# Side-chain requirements of a minibinder against a DUF2750 protein

The target is a DUF2750 domain-containing protein from Bacteroidota, possibly one domain of it: MKITNKEIEAVSQLEAFQRYEYFIKRVADSEKMYTLVDENGTFAIADIENSAVLSVWSASEFAEENVVDEWRSFSVKEITLEEFEEEIIDMIEKNNWVMNVFSIKGKSGFIVDINEFAKDLSIEMQKYH

The starting design is a 91-residue minibinder: GMTLRELLLEALEAMDGRSRVSILFLFEGVLGVVSLPIDPEEAAELSEEERDEIVDRFMEFMRERGLEIDRESAAEAVKNFVYYLAWRARR

This is the structural model for those sequences.
Amino acid sequence: MKITNKEIEAVSQLEAFQRYEYFIKRVADSEKMYTLVDENGTFAIADIENSAVLSVWSASEFAEENVVDEWRSFSVKEITLEEFEEEIIDMIEKNNWVMNVFSIKGKSGFIVDINEFAKDLSIEMQKYH
Amino acid sequence: GMTLRELLLEALEAMDGRSRVSILFLFEGVLGVVSLPIDPEEAAELSEEERDEIVDRFMEFMRERGLEIDRESAAEAVKNFVYYLAWRARR
Repeated sequence: MKITNKEIEAVSQLEAFQRYEYFIKRVADSEKMYTLVDENGTFAIADIENSAVLSVWSASEFAEENVVDEWRSFSVKEITLEEFEEEIIDMIEKNNWVMNVFSIKGKSGFIVDINEFAKDLSIEMQKYH
Repeated sequence: GMTLRELLLEALEAMDGRSRVSILFLFEGVLGVVSLPIDPEEAAELSEEERDEIVDRFMEFMRERGLEIDRESAAEAVKNFVYYLAWRARR
């Protein structure tokens, strides 16, 4: 379902954890999340002193707002929850990436380890059963 | 130092020991974790005054490591992590 401008404005006023909670609920419902990739399909990874960070969003509209500055040549990539569970988790663990969930202009997202992120999402999925 | 993931995993392991709260923050592009000697359930029930005291200790801990962070950023990090702990406890 499309994200309205009212929802975009409302979510953009939330603090990092509130955006994380929103993300978990939306992704558990839609079964997909969004990230950025370059022309070769390589994930956009921010290098922050001794750490690599992967950013994700709950909708393409939110991800697109981050296609600016150093990321302006990147495009939005949809990741289904199935792809995430079967392929992406292992890639994140192997590369020691940390999740940066739902960053917005000038504000970091919620920083969380991949195992806790996956657990939080799995628990939310179970609530709709 | 340690990578962000190593710090995060160390903090999560300490929480499994049931006597610490780990706070995640972003400061000047450096991600870090601070463990405090309080129970996760106690952290989730803290008053605003008690959170301010934790913010003060957090800022002092960072200063000892050579990092001066502004109080608003420190308070935001502590608040978000306390809300996260409360959210996880209710699930």

The site has two parts. The binder's fourth helix lies against a largely helical surface, where target F17, Y20 and I24 are bordered by the acidic E15, E21, E116, D120 and E124. Its first helix reaches target strand residues V98 and I111 and nearby loops bearing N50, S51, N96 and D113.

All structures and outcomes here are computed, so even a plausible effect on binding remains a prediction. Each variant is compared with the parent, the best design up to that point. Mutations always refer to the binder.

## 1. L4→A and L31→D

With L4→A and L31→D, the variant is inferior by the score. No reliable pose emerges, so its contacts cannot be read. In the parent, L4 rests against target S51, V98 and I111, while L31 has no regular partner. Shortening the first leucine may cost packing, and charging the second may disturb its strand. The starting design remains the parent.

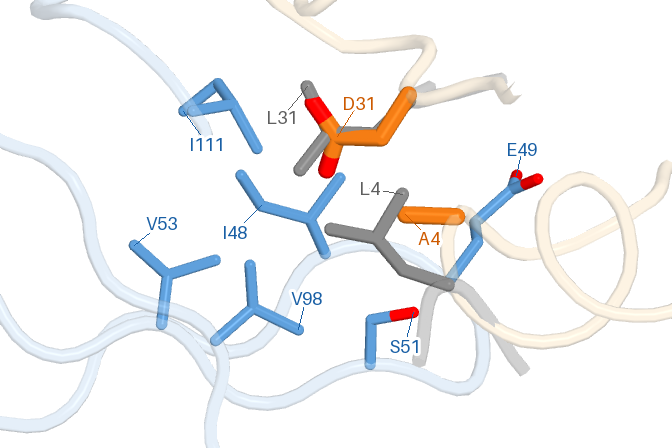
L4→A and L31→D laid onto the parent's pose near target S51, V98 and I111, with old side chains gray, new ones orange and target residues blue. Dashes in these pictures mark polar contacts in a single prediction; some don't hold up in repeat predictions, and the text doesn't count them.

## 2. K79→R and Y83→N

The combination of K79→R and Y83→N is superior by the score. In the fourth helix, R79 keeps the salt bridge to target E15 and adds packing against it, plausibly through its broad guanidinium group. The smaller N83 still touches target F17. Elsewhere, binder W87 gains a hydrogen bond to target E21, and binder L31 reaches target E49. Both mutations are carried forward, their contributions unresolved.

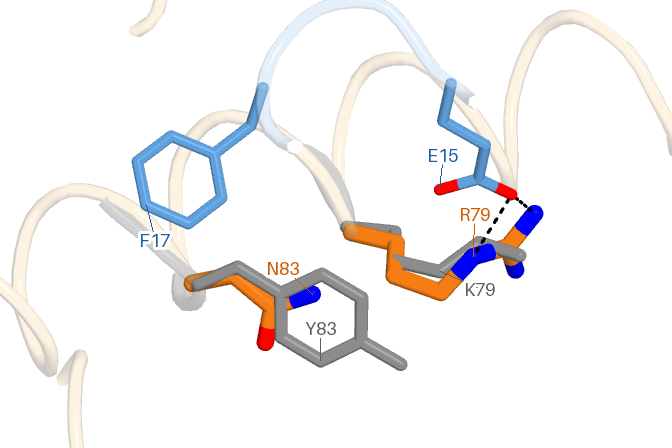
K79→R and Y83→N with target E15 and F17.

## 3. T3→N and L31→R

T3→N with L31→R leaves the score essentially unchanged. N3 sits more closely against target N50, and R31 adds a salt bridge to target E49. Binder R5, however, loses its bridge to target D113 while gaining a backbone hydrogen bond to S51. These changes may cancel, and the parent is kept.

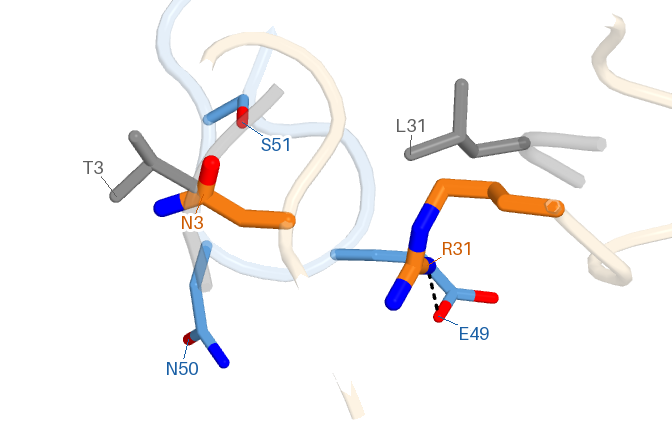
T3→N and L31→R with target E49, N50 and S51.

## 4. L4→F and R91→T

A variant carrying L4→F and R91→T scores level with the parent. F4 retains the backbone hydrogen bond to target S51 and contact with V98, but leaves I111. At the C-terminus, T91 gives up arginine's salt bridges to target D120 and E124. Such exposed bridges may be worth little, since water competes for both partners. Neither mutation is retained.

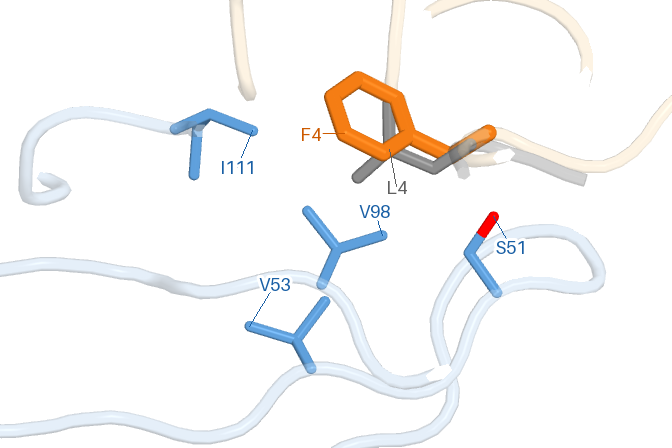
L4→F with target S51, V53, V98 and I111.

## 5. L26→N and G29→R

Introducing L26→N and G29→R makes no appreciable difference to the score. On the first strand, N26 stays against target I111 and trades contact with I48 for a hydrogen bond to S108, which may compensate. In the following loop, R29 only grazes target I48 and E49, forming no salt bridge. The parent stands.

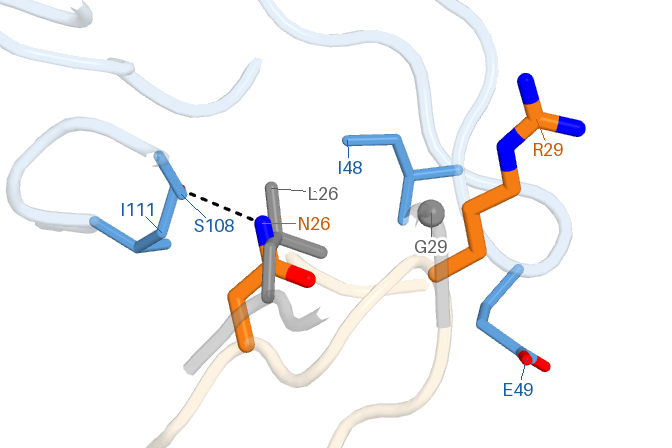
L26→N and G29→R with target I48, E49, S108 and I111.

## 6. L4→V and R91→Y

L4→V and R91→Y together are on a par with the parent. The shorter V4 still bonds through the backbone to target S51 but reaches neither V98 nor I111. Y91 lies against target I123 without arginine's polar contacts. As in variant 4, neither original side chain appears essential, and the parent is unchanged.

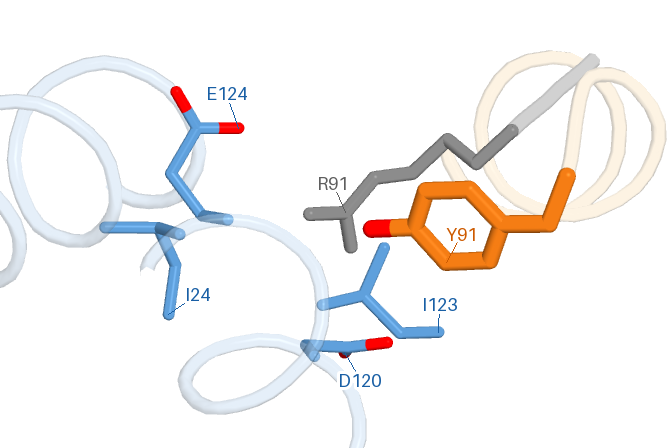
R91→Y with target I24, D120, I123 and E124.

## 7. L4→Q and I23→L

By the score, L4→Q with I23→L is superior. Q4 abandons leucine's contacts and hydrogen-bonds to target N50, while binder L31 now meets target V98. The first helix also loses contacts with target V112, D113 and E116. Position 23 has no lasting target contact as either residue, so any effect there is probably on the binder's own strand packing. This variant becomes the parent.

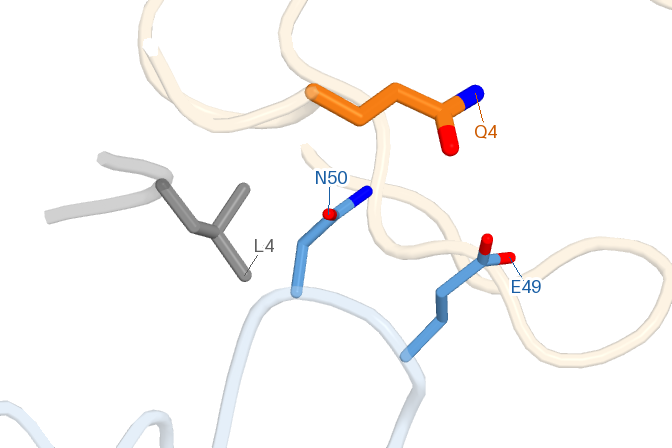
L4→Q with target E49 and N50, the old binder laid onto the new pose.

## 8. V30→E, F58→I and I69→E

The triple mutation V30→E, F58→I and I69→E is far superior by the score. The mutated residues' contacts do not explain this: E30 approaches the like-charged target E49, and positions 58 and 69 remain off the interface.

Elsewhere, binder L31 gains a backbone hydrogen bond to target S51, binder L26 moves from target I48 to S108, and binder R5 settles against target N96. The strands may be better seated, though no single mutation can be credited. All three are carried forward.

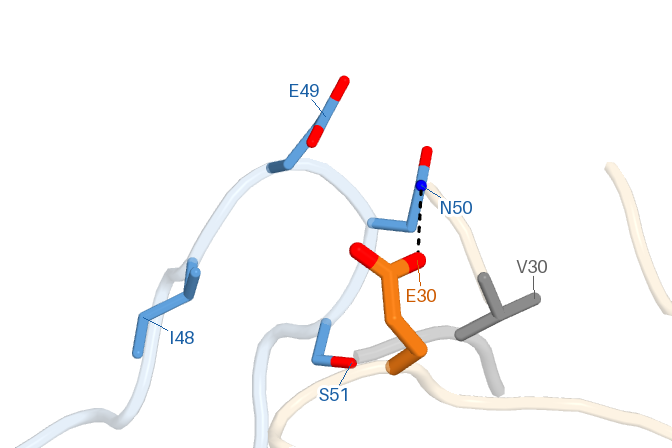
V30→E with target I48, E49, N50 and S51.

## 9. M62→Y and E68→A

The score hardly moves with M62→Y and E68→A. Neither the third-helix position nor the loop position engages the target, before or after. The backbone bond between binder L31 and target S51 disappears, suggesting that it cannot alone account for the preceding gain. The parent is retained.

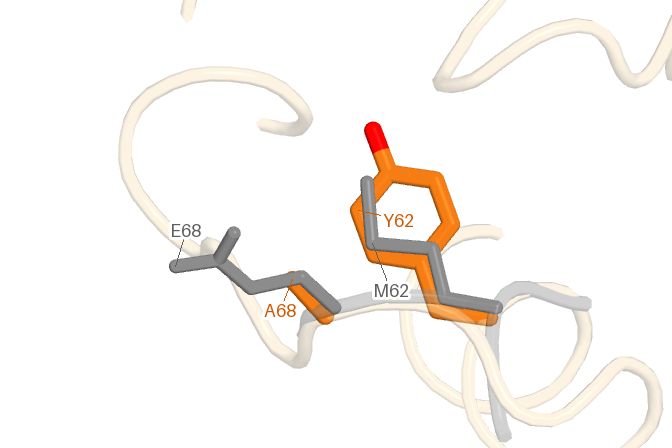
M62→Y and E68→A, with no target residue close enough to be drawn.

## 10. L24→F and F25→L

Exchanging neighbors through L24→F and F25→L gives a variant far inferior by the score. L24 fits against target I111, V112 and D113, whereas the bulkier F24 misses V112. L25 loses phenylalanine's marginal contact with target I111, and binder L26 leaves target S108. Either mutation could unsettle the first strand, and both are discarded.

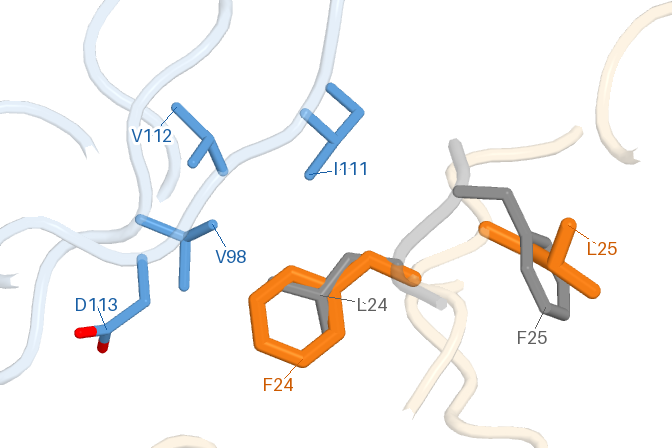
L24→F and F25→L with target V98, I111, V112 and D113.

## 11. L24→F and F61→L

Paired with F61→L, L24→F is again far inferior by the score. F24 now holds only target I111, while position 61, in the third helix, has no regular target contact as either residue. The recurrence suggests that a rigid ring fits position 24 poorly, although F61→L might also weaken the fold. The parent stays.

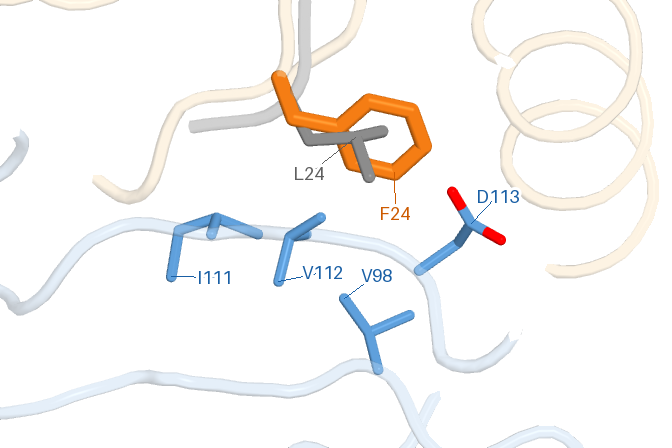
L24→F with target V98, I111, V112 and D113.

## 12. S19→V and F25→L

The variant with S19→V and F25→L is inferior by the score and is set aside. Neither new residue engages the target, yet binder R5, L26 and N80 lose packing against target N96, S108 and A16, respectively. Such scattered losses suggest an indirect effect on the binder's shape.

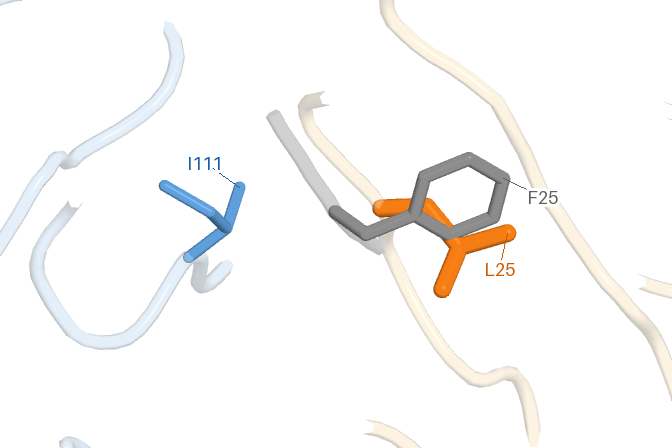
F25→L with target I111.

## 13. Q4→L, R57→Q and W87→Y

Combining Q4→L, R57→Q and W87→Y proves inferior by the score. The large indole of W87 spans target F17, Y20, E21, I24 and D120. Tyrosine loses Y20, I24 and the hydrogen bond to E21, a plausible cause of the decline. However, the restored L4 also shifts contact from target S51 to V98, and Q57, away from the interface, could act indirectly. None is adopted.

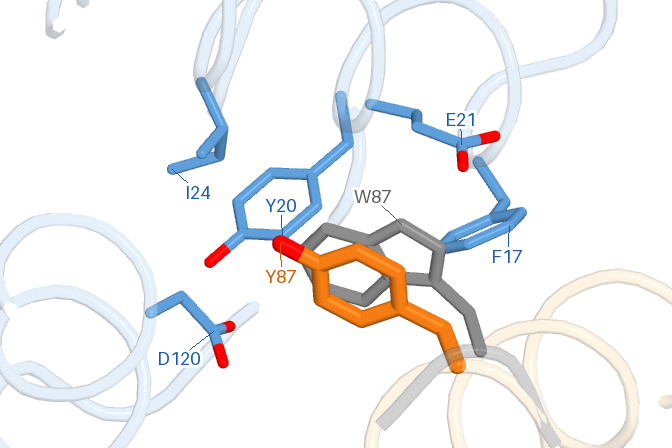
W87→Y with target F17, Y20, E21, I24 and D120.

## 14. E13→A and F25→L

E13→A with F25→L is far inferior by the score. Neither new side chain holds the target, but the pose moves, and contacts with target N96, S108 and S51 are lost. F25→L has now accompanied three declines with different partners, which suggests that F25 supports the binding strand from within the binder. The parent is kept.

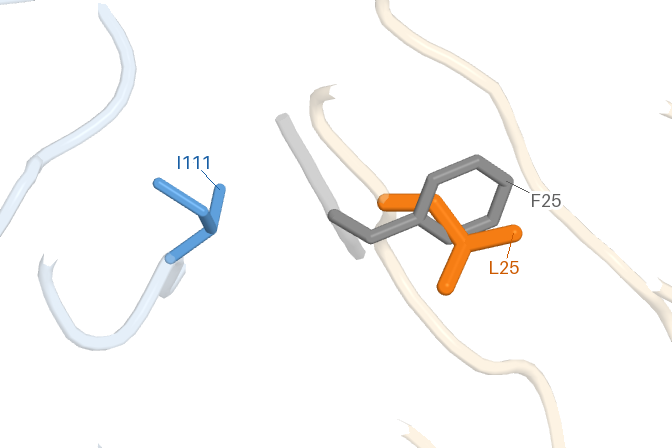
F25→L with target I111.

## 15. F25→T and R79→N

By the score, F25→T with R79→N is far inferior, and it goes no further. The short, neutral N79 cannot reproduce arginine's salt bridge to target E15. T25 removes most of the hydrophobic bulk at its position, and binder L31 loses its hold on target S51 and V98. Both parts of the interface may therefore suffer.

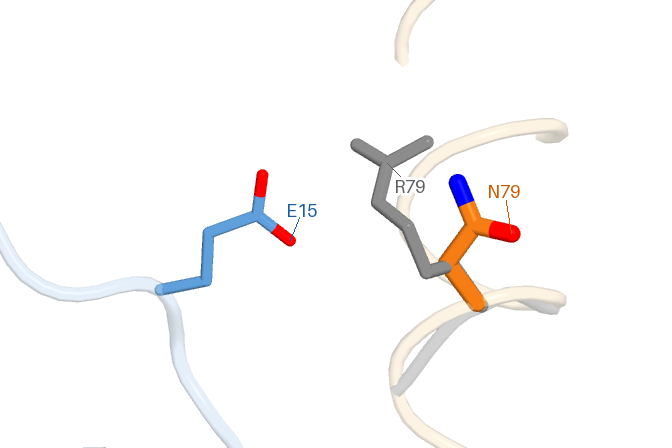
R79→N with target E15.

## 16. F25→Y and R88→H

F25→Y and R88→H yield another variant far inferior by the score. H88, shorter and mostly uncharged, forfeits the salt bridges to target E116 and D120. Y25 brushes target I111 just as phenylalanine does, although its hydroxyl could be awkward within the binder. The two effects cannot be separated, and the parent remains.

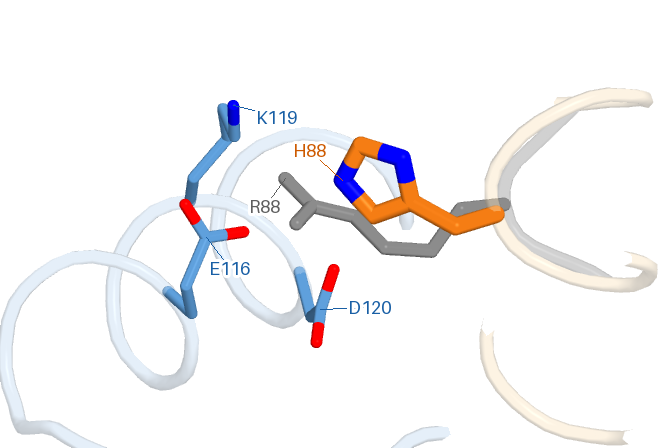
R88→H with target E116, K119 and D120.

## 17. F25→Q and E30→D

With F25→Q and E30→D, the design is far inferior by the score. D30 withdraws from the like-charged target E49, but the pose shifts, and binder L24 and L26 lose target V112 and S108. A polar Q25 plausibly fails to support the strand as phenylalanine does. The variant is dropped.

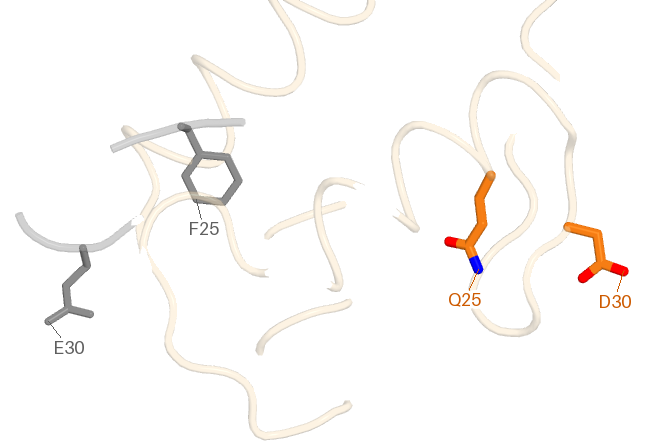
E30→D and F25→Q, the old binder laid onto the new pose, with no target residue close enough to be drawn.

## 18. E30→Q, N80→Q and N83→E

The set E30→Q, N80→Q and N83→E is inferior by the score. Q30 replaces a like-charge encounter with a hydrogen bond to target E49, seemingly a favorable exchange. The longer Q80, however, loses target A16, and E83, still against target F17, adds negative charge near an acidic surface. Binder R79 also loses its bridge to target E15, which may outweigh the new bond. The parent is unchanged.

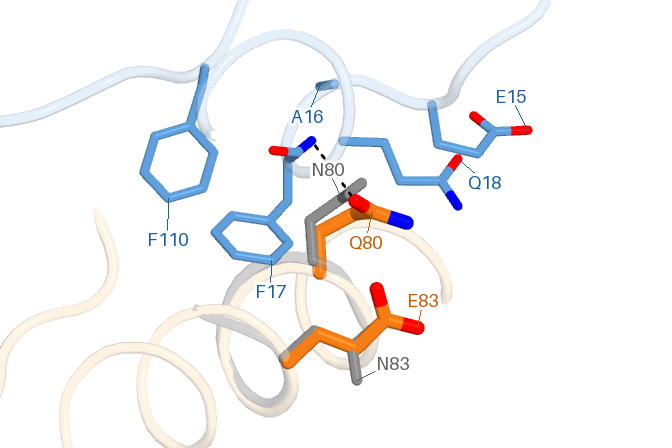
N80→Q and N83→E with target E15, A16 and F17.

## 19. L24→I, N80→D and Y84→K

L24→I, N80→D and Y84→K together are far inferior by the score and are not retained. The β-branched I24 keeps target I111 but loses V112 and D113. D80 places a negative charge near target E15. K84 gains a salt bridge to target E116 but surrenders tyrosine's packing against Y20 and hydrogen bond to D120. Any of the three could contribute.

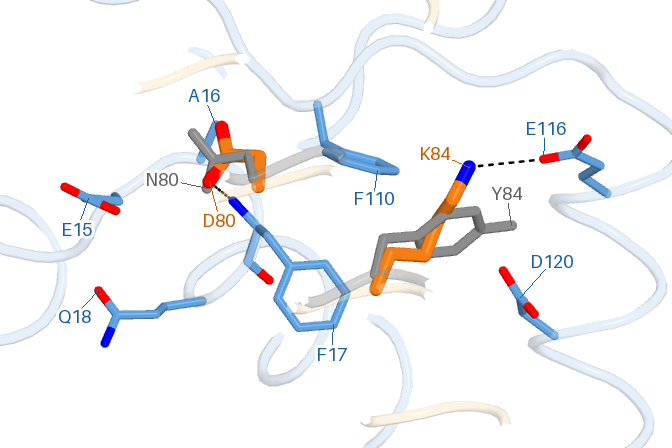
Y84→K and N80→D with target E15, F17, F110, E116 and D120.

## What the target favors

The best design is variant 8, which carries L4→Q, I23→L, V30→E, F58→I, I69→E, K79→R and Y83→N. It is far superior to the start by the score, and its interface is predicted with confidence.

Its sequence is: GMTQRELLLEALEAMDGRSRVSLLFLFEGELGVVSLPIDPEEAAELSEEERDEIVDRIMEFMRERGLEEDRESAAEAVRNFVNYLAWRARR

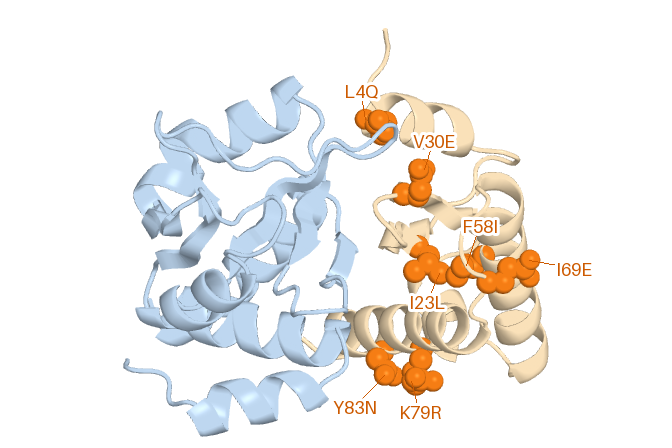
The final complex, with the target pale blue, the binder pale orange and side chains that differ from the start as orange spheres.

Because every variant combines mutations, preferences at single positions are inferences. On the fourth helix, the predictions favor large aromatics, Y84 and W87, over the patch around target F17 and Y20, with polar groups that reach D120 and E21. They favor long cations, R79 and R88, opposite target E15 and E116/D120, and compact neutral amides at binder positions 80 and 83.

On the first strand, they favor leucine at 24 against target I111–D113, and phenylalanine at 25, which scarcely meets the target but is replaced only in inferior variants. Binder L31 covers target S51 and V98 in the final design. Positions 3, 4, 26, 29 and 91 appear more permissive, at least in the earlier parents.

The predictions argue against acids at binder positions 80 and 83, shorter neutral replacements for R79 or R88, the loss of aromatic bulk at 84 or 87, and a ring or β-branch at 24. Added salt bridges bring no evident gain here; preserving the fit of the aromatic helix face and the first strand appears to matter more.